Biochemist: The target is a blue-light photoreceptor from Bacillaceae: MINLDATFFSNSLDYTGIGIVITDPSLKDNPIIFINQGFTDITQYHLEEVIGRNCRFLQGEDTNKDEIAKLKQTLSRFGRYKTELLNYKKDGTPFWNELSIDPAKNNKDDKTYFVGVQKDITKRKTIELAHLETIKEYDHLPCPIIPLLHDIGVMPIVGLVTKGRISTLIEATKRSIHDHTITTLAVDVSCINNVDEATFEALLDLHDHLHSVGTKMVVTGLAEQQLVAPLDMQTFLASKLKRAASTQALLLKMNEK

The starting minibinder is: MEIRDLIALLFKALLNKSGLSEEKKKAYRKEYEEVVNNTKSDKEMDEQLKDFKENTTADNFTDEDKVKYAILMAYLFEKYQKEKKQ

Structural biologist: All structures and effects of edits described here are computed predictions, not measurements.

Biochemist: The first trial makes p.Leu10Ile and p.Lys17Arg in binder helix 1. Leu10 touches target Ile20; Lys17 hydrogen-bonds to target Ser100 and touches Asp102. What happens to the strength of the complex?

Structural biologist: It is predicted to rise, and both edits carry forward. Ile10 adds target Ile22, while Arg17 forms a salt bridge with Asp102 and a hydrogen bond to Tyr81's backbone. These gains may outweigh repulsion from target Arg80, though neither edit is isolated.

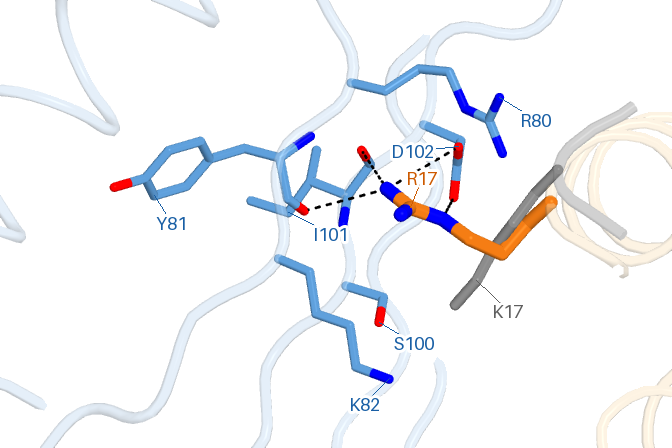
The p.Lys17Arg edit, old side chain gray and new orange, with target residues including Arg80, Tyr81 and Asp102 in blue. These views use one predicted model apiece and draw its polar contacts as dashes; the description keeps to bonds found in a majority of the models.

Biochemist: Binder Ile3 touches target Leu4, Ile10 touches Ile20 and Ile22, and Lys53 hydrogen-bonds to Ser12 and Tyr15. What do p.Ile3Val, p.Ile10Met and p.Lys53Met do to affinity?

Structural biologist: They reduce predicted affinity. Val3 hardly reaches the target, Met10 loses Ile22, and Met53 meets Leu13 and Tyr15 without hydrogen bonds. Any of these losses could contribute.

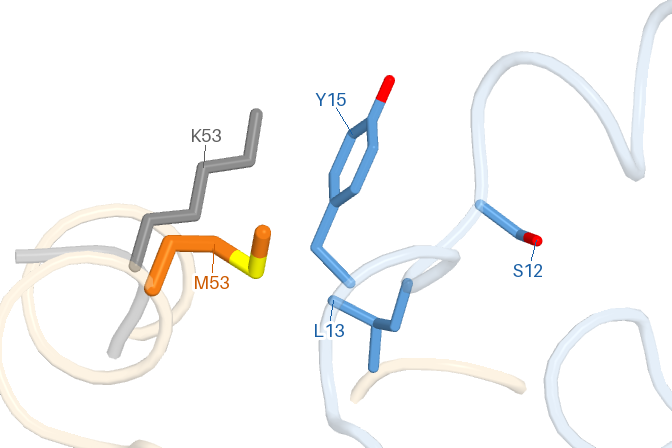
The p.Lys53Met edit beside target Ser12, Leu13 and Tyr15.

Biochemist: Tyr69, in binder helix 4, contacts target Leu13, Thr16 and Ile20 and hydrogen-bonds to Asn36. Does p.Tyr69Phe at least match the running best?

Structural biologist: No, its predicted binding falls short. Phe69 keeps Leu13 and Thr16 but loses Ile20 and Asn36, suggesting the hydroxyl helps anchor the ring in this design.

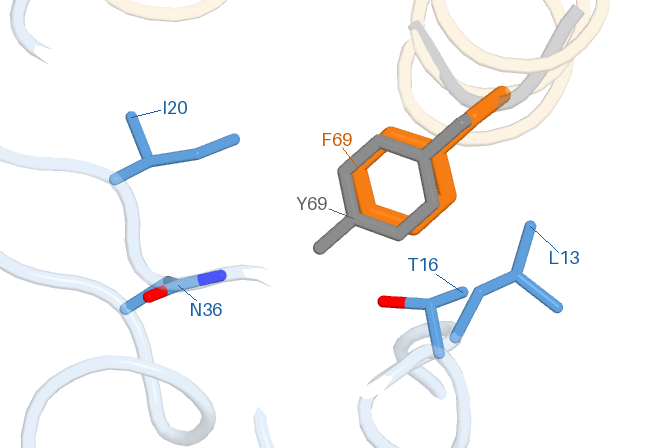
The p.Tyr69Phe edit with target Leu13, Thr16, Ile20 and Asn36.

Biochemist: Binder Arg17 pairs with target Asp102 and bonds to Tyr81. Following p.Arg17Phe, how does binding compare with the running best?

Structural biologist: It is modelled as worse. The ring lies against target Arg80, Ser100, Ile101 and Asp102, but that packing apparently cannot replace the salt bridge and hydrogen bond.

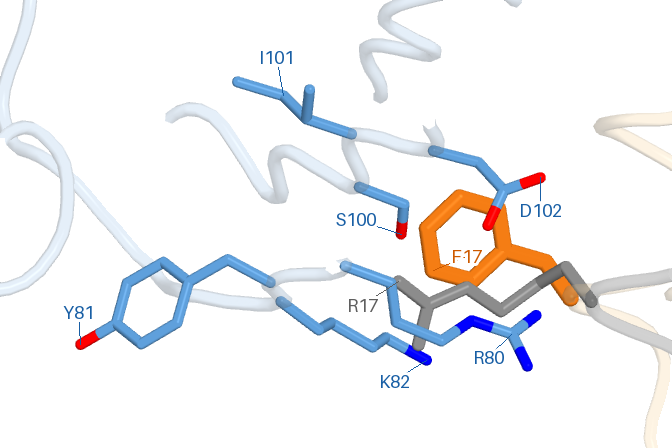
The p.Arg17Phe edit with target Arg80, Ser100, Ile101 and Asp102.

Biochemist: Binder loop residue Thr56 grazes target Tyr15; in helix 4, Leu72 touches Leu13, and Tyr80 hydrogen-bonds to target Asp5 and touches Thr7. What is the expected outcome of p.Thr56Val, p.Leu72Phe and p.Tyr80His?

Structural biologist: Probably improved binding, so all three join the running best. Val56's backbone bonds to Tyr15, Phe72 keeps Leu13, and His80 only skims target Asp5 and Phe8. A better-seated loop or a larger hydrophobe against Leu13 might explain it.

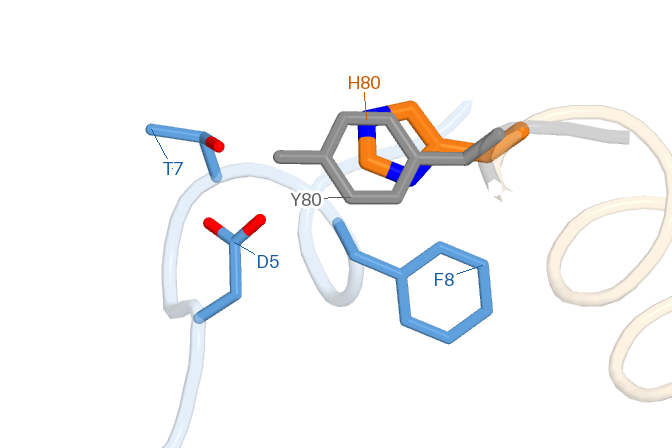
The p.Tyr80His edit near target Asp5, Thr7 and Phe8.

Biochemist: Binder Met1 touches target Ile2, Asn106 and Tyr113, and binder Asp5 forms a salt bridge with Lys108. Do p.Met1Tyr and p.Asp5Tyr affect binding at all?

Structural biologist: Yes, they are predicted to weaken it. Tyr1 trades Asn106 for target Ile33 and a hydrogen bond to Asp24. Tyr5 hydrogen-bonds to Lys108 but offers no opposite charge, a plausible cost.

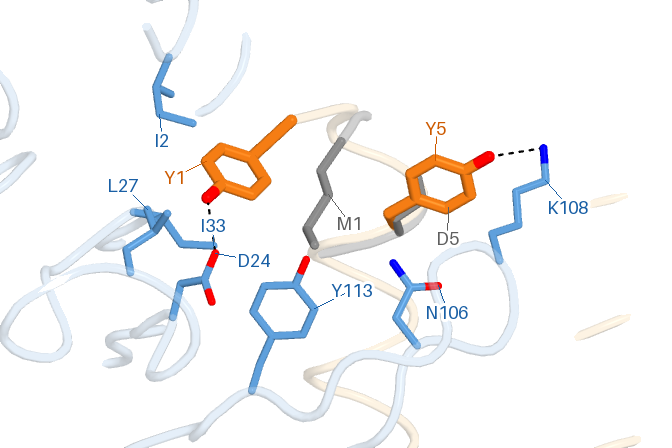
The p.Met1Tyr and p.Asp5Tyr edits with target Asp24, Ile33, Lys108 and Tyr113.

Biochemist: With binder Met1 still against Ile2, Asn106 and Tyr113, and Val56 bonded to Tyr15, what do p.Met1Ile and p.Val56Leu do to the complex?

Structural biologist: They weaken it, by prediction. Ile1 loses target Ile2, and Leu56 touches Thr16 instead of bonding to Tyr15. Shorter reach at the terminus or a displaced loop could be responsible.

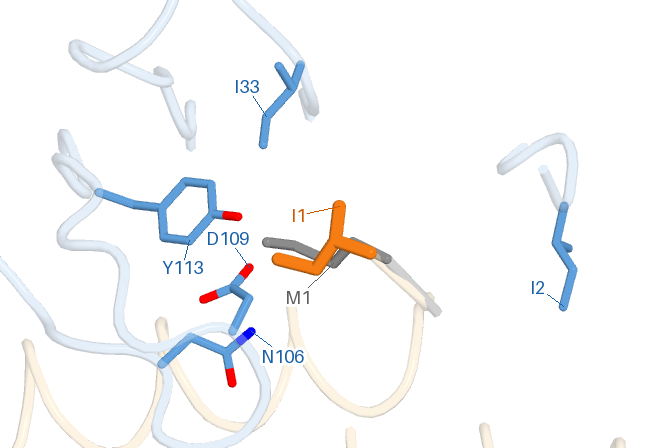
The p.Met1Ile edit with target Ile2, Asn106 and Tyr113.

Biochemist: Binder Ile3 contacts target Leu4, Asp5 and Phe9, Lys53 contacts Tyr15, and loop residue Phe61 covers Thr16 and Ile18. What do p.Ile3Arg, p.Lys53Ile and p.Phe61Gln do to affinity?

Structural biologist: Predicted affinity drops sharply. The binder shifts, and none of the new residues holds a lasting contact. Putting polar side chains against largely hydrophobic patches is a likely cause, though the effects cannot be separated.

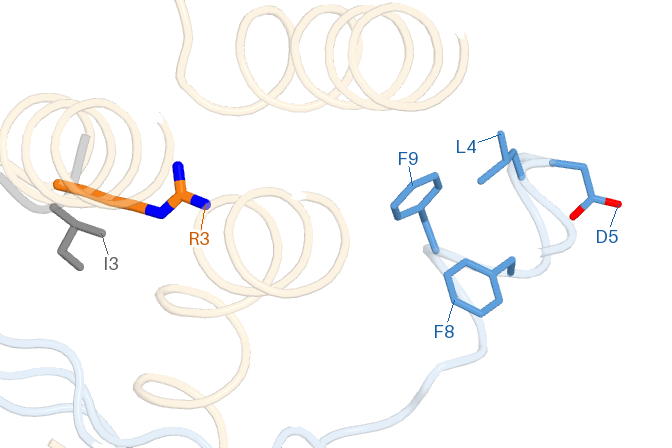
The p.Ile3Arg edit with target Leu4, Asp5, Phe8 and Phe9.

Biochemist: Binder His80 only brushes target Asp5 and Phe8. I need something as good as the running best; does p.His80Arg clear that bar?

Structural biologist: It roughly matches it in predicted binding, but is not carried forward. Arg80 hydrogen-bonds to target Thr7, while binder Asn16 loses its backbone bond to the target's own Arg80, perhaps an even trade.

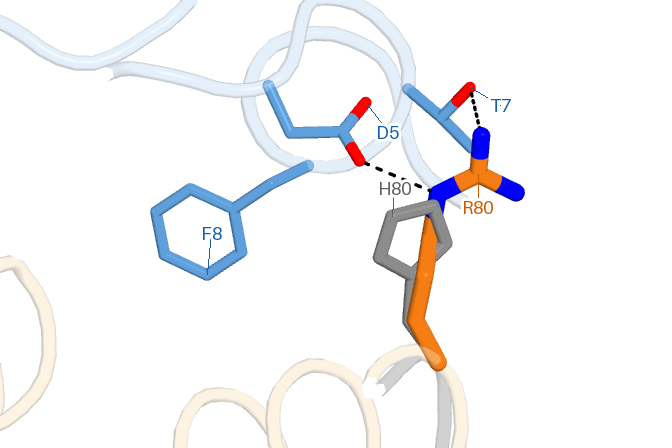
The p.His80Arg edit near target Asp5, Thr7 and Phe8.

Biochemist: Leu6, in binder helix 1, rests against target Ile2, Ile22 and Phe34. How does p.Leu6Ser compare with the running best?

Structural biologist: Modelled binding is comparable, and Leu6 stays. The small, polar serine keeps only Phe34. Binder Ile10 also reaches Phe34, but the contacts do not fully explain this tolerance.

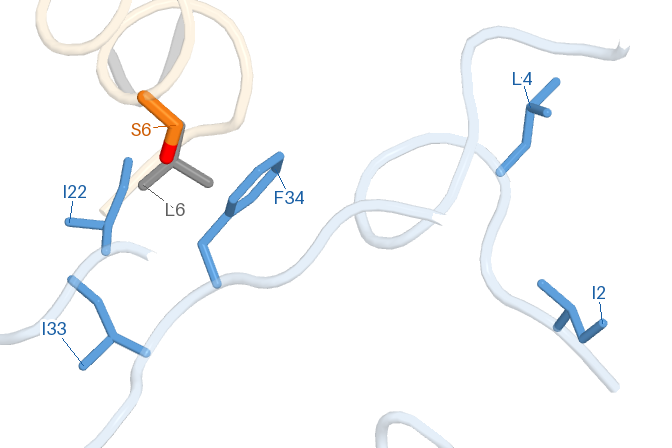
The p.Leu6Ser edit with target Ile2, Ile22 and Phe34.

Biochemist: Binder Leu9 sits among target Ile22, Ala104, Lys105, Asn106 and Tyr113, while Leu76 touches Asn11 and Leu13. What is expected from p.Leu9Phe with p.Leu76Arg?

Structural biologist: Probably greatly diminished binding. The binder cannot be placed reliably, so its new contacts are unknown. Phenylalanine may overfill its pocket, or arginine may bring charge against Leu13.

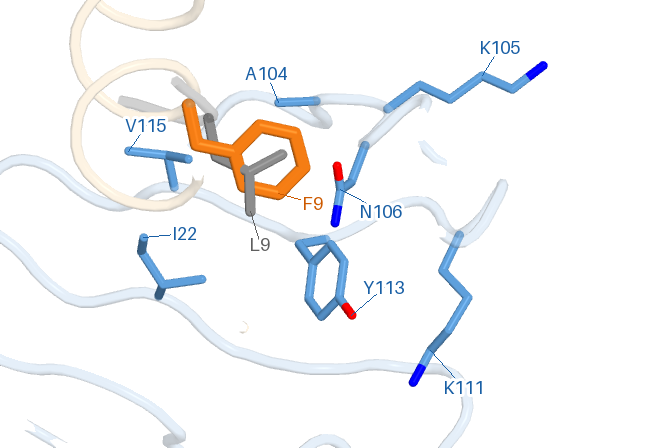
The p.Leu9Phe edit with target Ile22, Ala104, Asn106 and Tyr113.

Biochemist: Binder Met1 meets target Ile2, Asn106 and Tyr113; Tyr69 now meets Leu13, Thr16, Ile18 and Ile20. Does combining p.Met1Tyr and p.Tyr69Phe do anything?

Structural biologist: Not really: predicted binding is similar, and neither is kept. Tyr1 again bonds to target Asp24, and Phe69 loses Ile18. Tyr1 may compensate, or the hydroxyl at 69 may matter less because the running best already lacks the Asn36 bond.

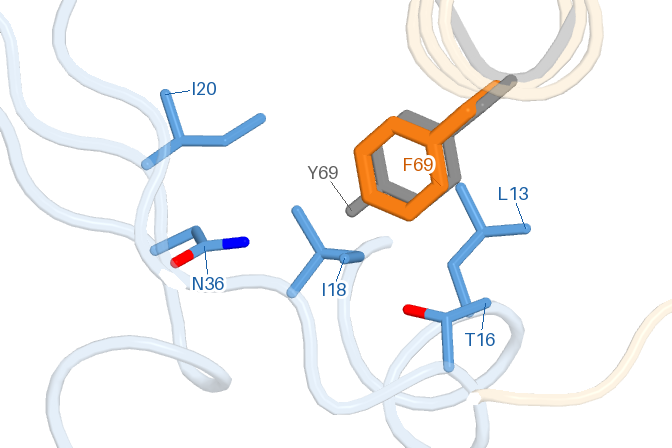
The p.Tyr69Phe edit with target Leu13, Thr16, Ile18, Ile20 and Asn36.

Biochemist: Met73, in binder helix 4, leans on target Phe9. What does p.Met73Leu do to the strength of the complex?

Structural biologist: It strengthens the modelled complex and is kept. Leu73 contacts target Phe8 instead, and binder Arg17 and Lys53 regain hydrogen bonds to Tyr81 and Ser12. The branched, less flexible leucine may seat the helix better.

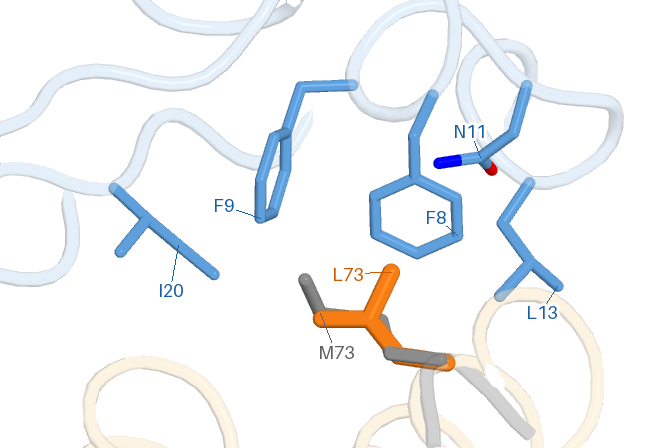
The p.Met73Leu edit with target Phe8, Phe9 and Leu13.

Biochemist: Phe52, in binder helix 3, touches target Leu13, and Tyr69 touches Leu13, Ile18 and Ile20. What do p.Phe52Pro and p.Tyr69Met do to affinity?

Structural biologist: They greatly reduce predicted affinity. Pro52 makes no stable contact, Met69 reaches only target Ser12 and Leu13, and binder Arg17 loses its Tyr81 bond. Proline may distort the helix, compounding the removal of both aromatic rings.

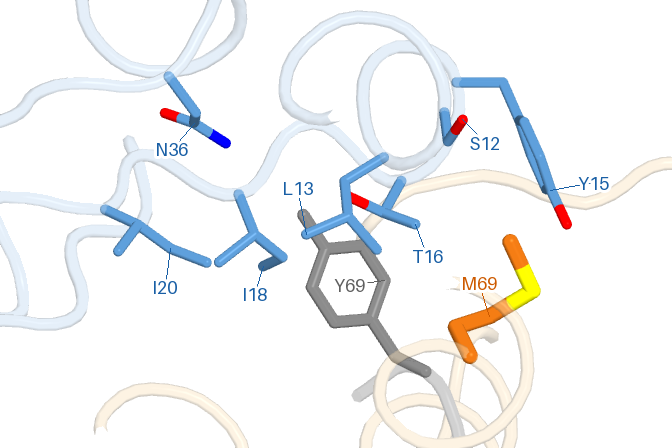
The p.Tyr69Met edit with target Ser12, Leu13, Ile18 and Ile20.

Biochemist: Which design ranks best overall?

Structural biologist: The one carrying p.Leu10Ile, p.Lys17Arg, p.Thr56Val, p.Leu72Phe, p.Met73Leu and p.Tyr80His, predicted to bind far better than the start: MEIRDLIALIFKALLNRSGLSEEKKKAYRKEYEEVVNNTKSDKEMDEQLKDFKENVTADNFTDEDKVKYAIFLAYLFEKHQKEKKQ

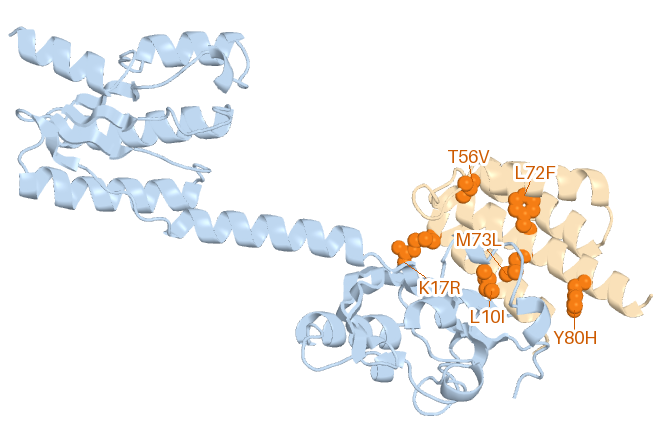
The whole final complex, target pale blue and binder pale orange, with side chains that differ from the start as orange spheres.

Biochemist: What does this target want from a binder?

Structural biologist: The predictions favor a hydrophobic center. Binder Leu9 and Ile10 meet the target's strands around Ile22, while Ile3 and Leu73 cover target Phe8. Aromatic rings at binder positions 52, 61, 69 and 72, together with Leu76, cover the patch spanning target Leu13 to Ile20.

Around that center, they favor complementary charges, with binder Arg17 facing target Asp102 and binder Asp5 facing Lys108. Binder position 6 tolerates serine, and position 80 arginine. Judging from combined edits, they disfavor polar replacements at 3, 61 and 76, extra bulk at 9, and proline in helix 3.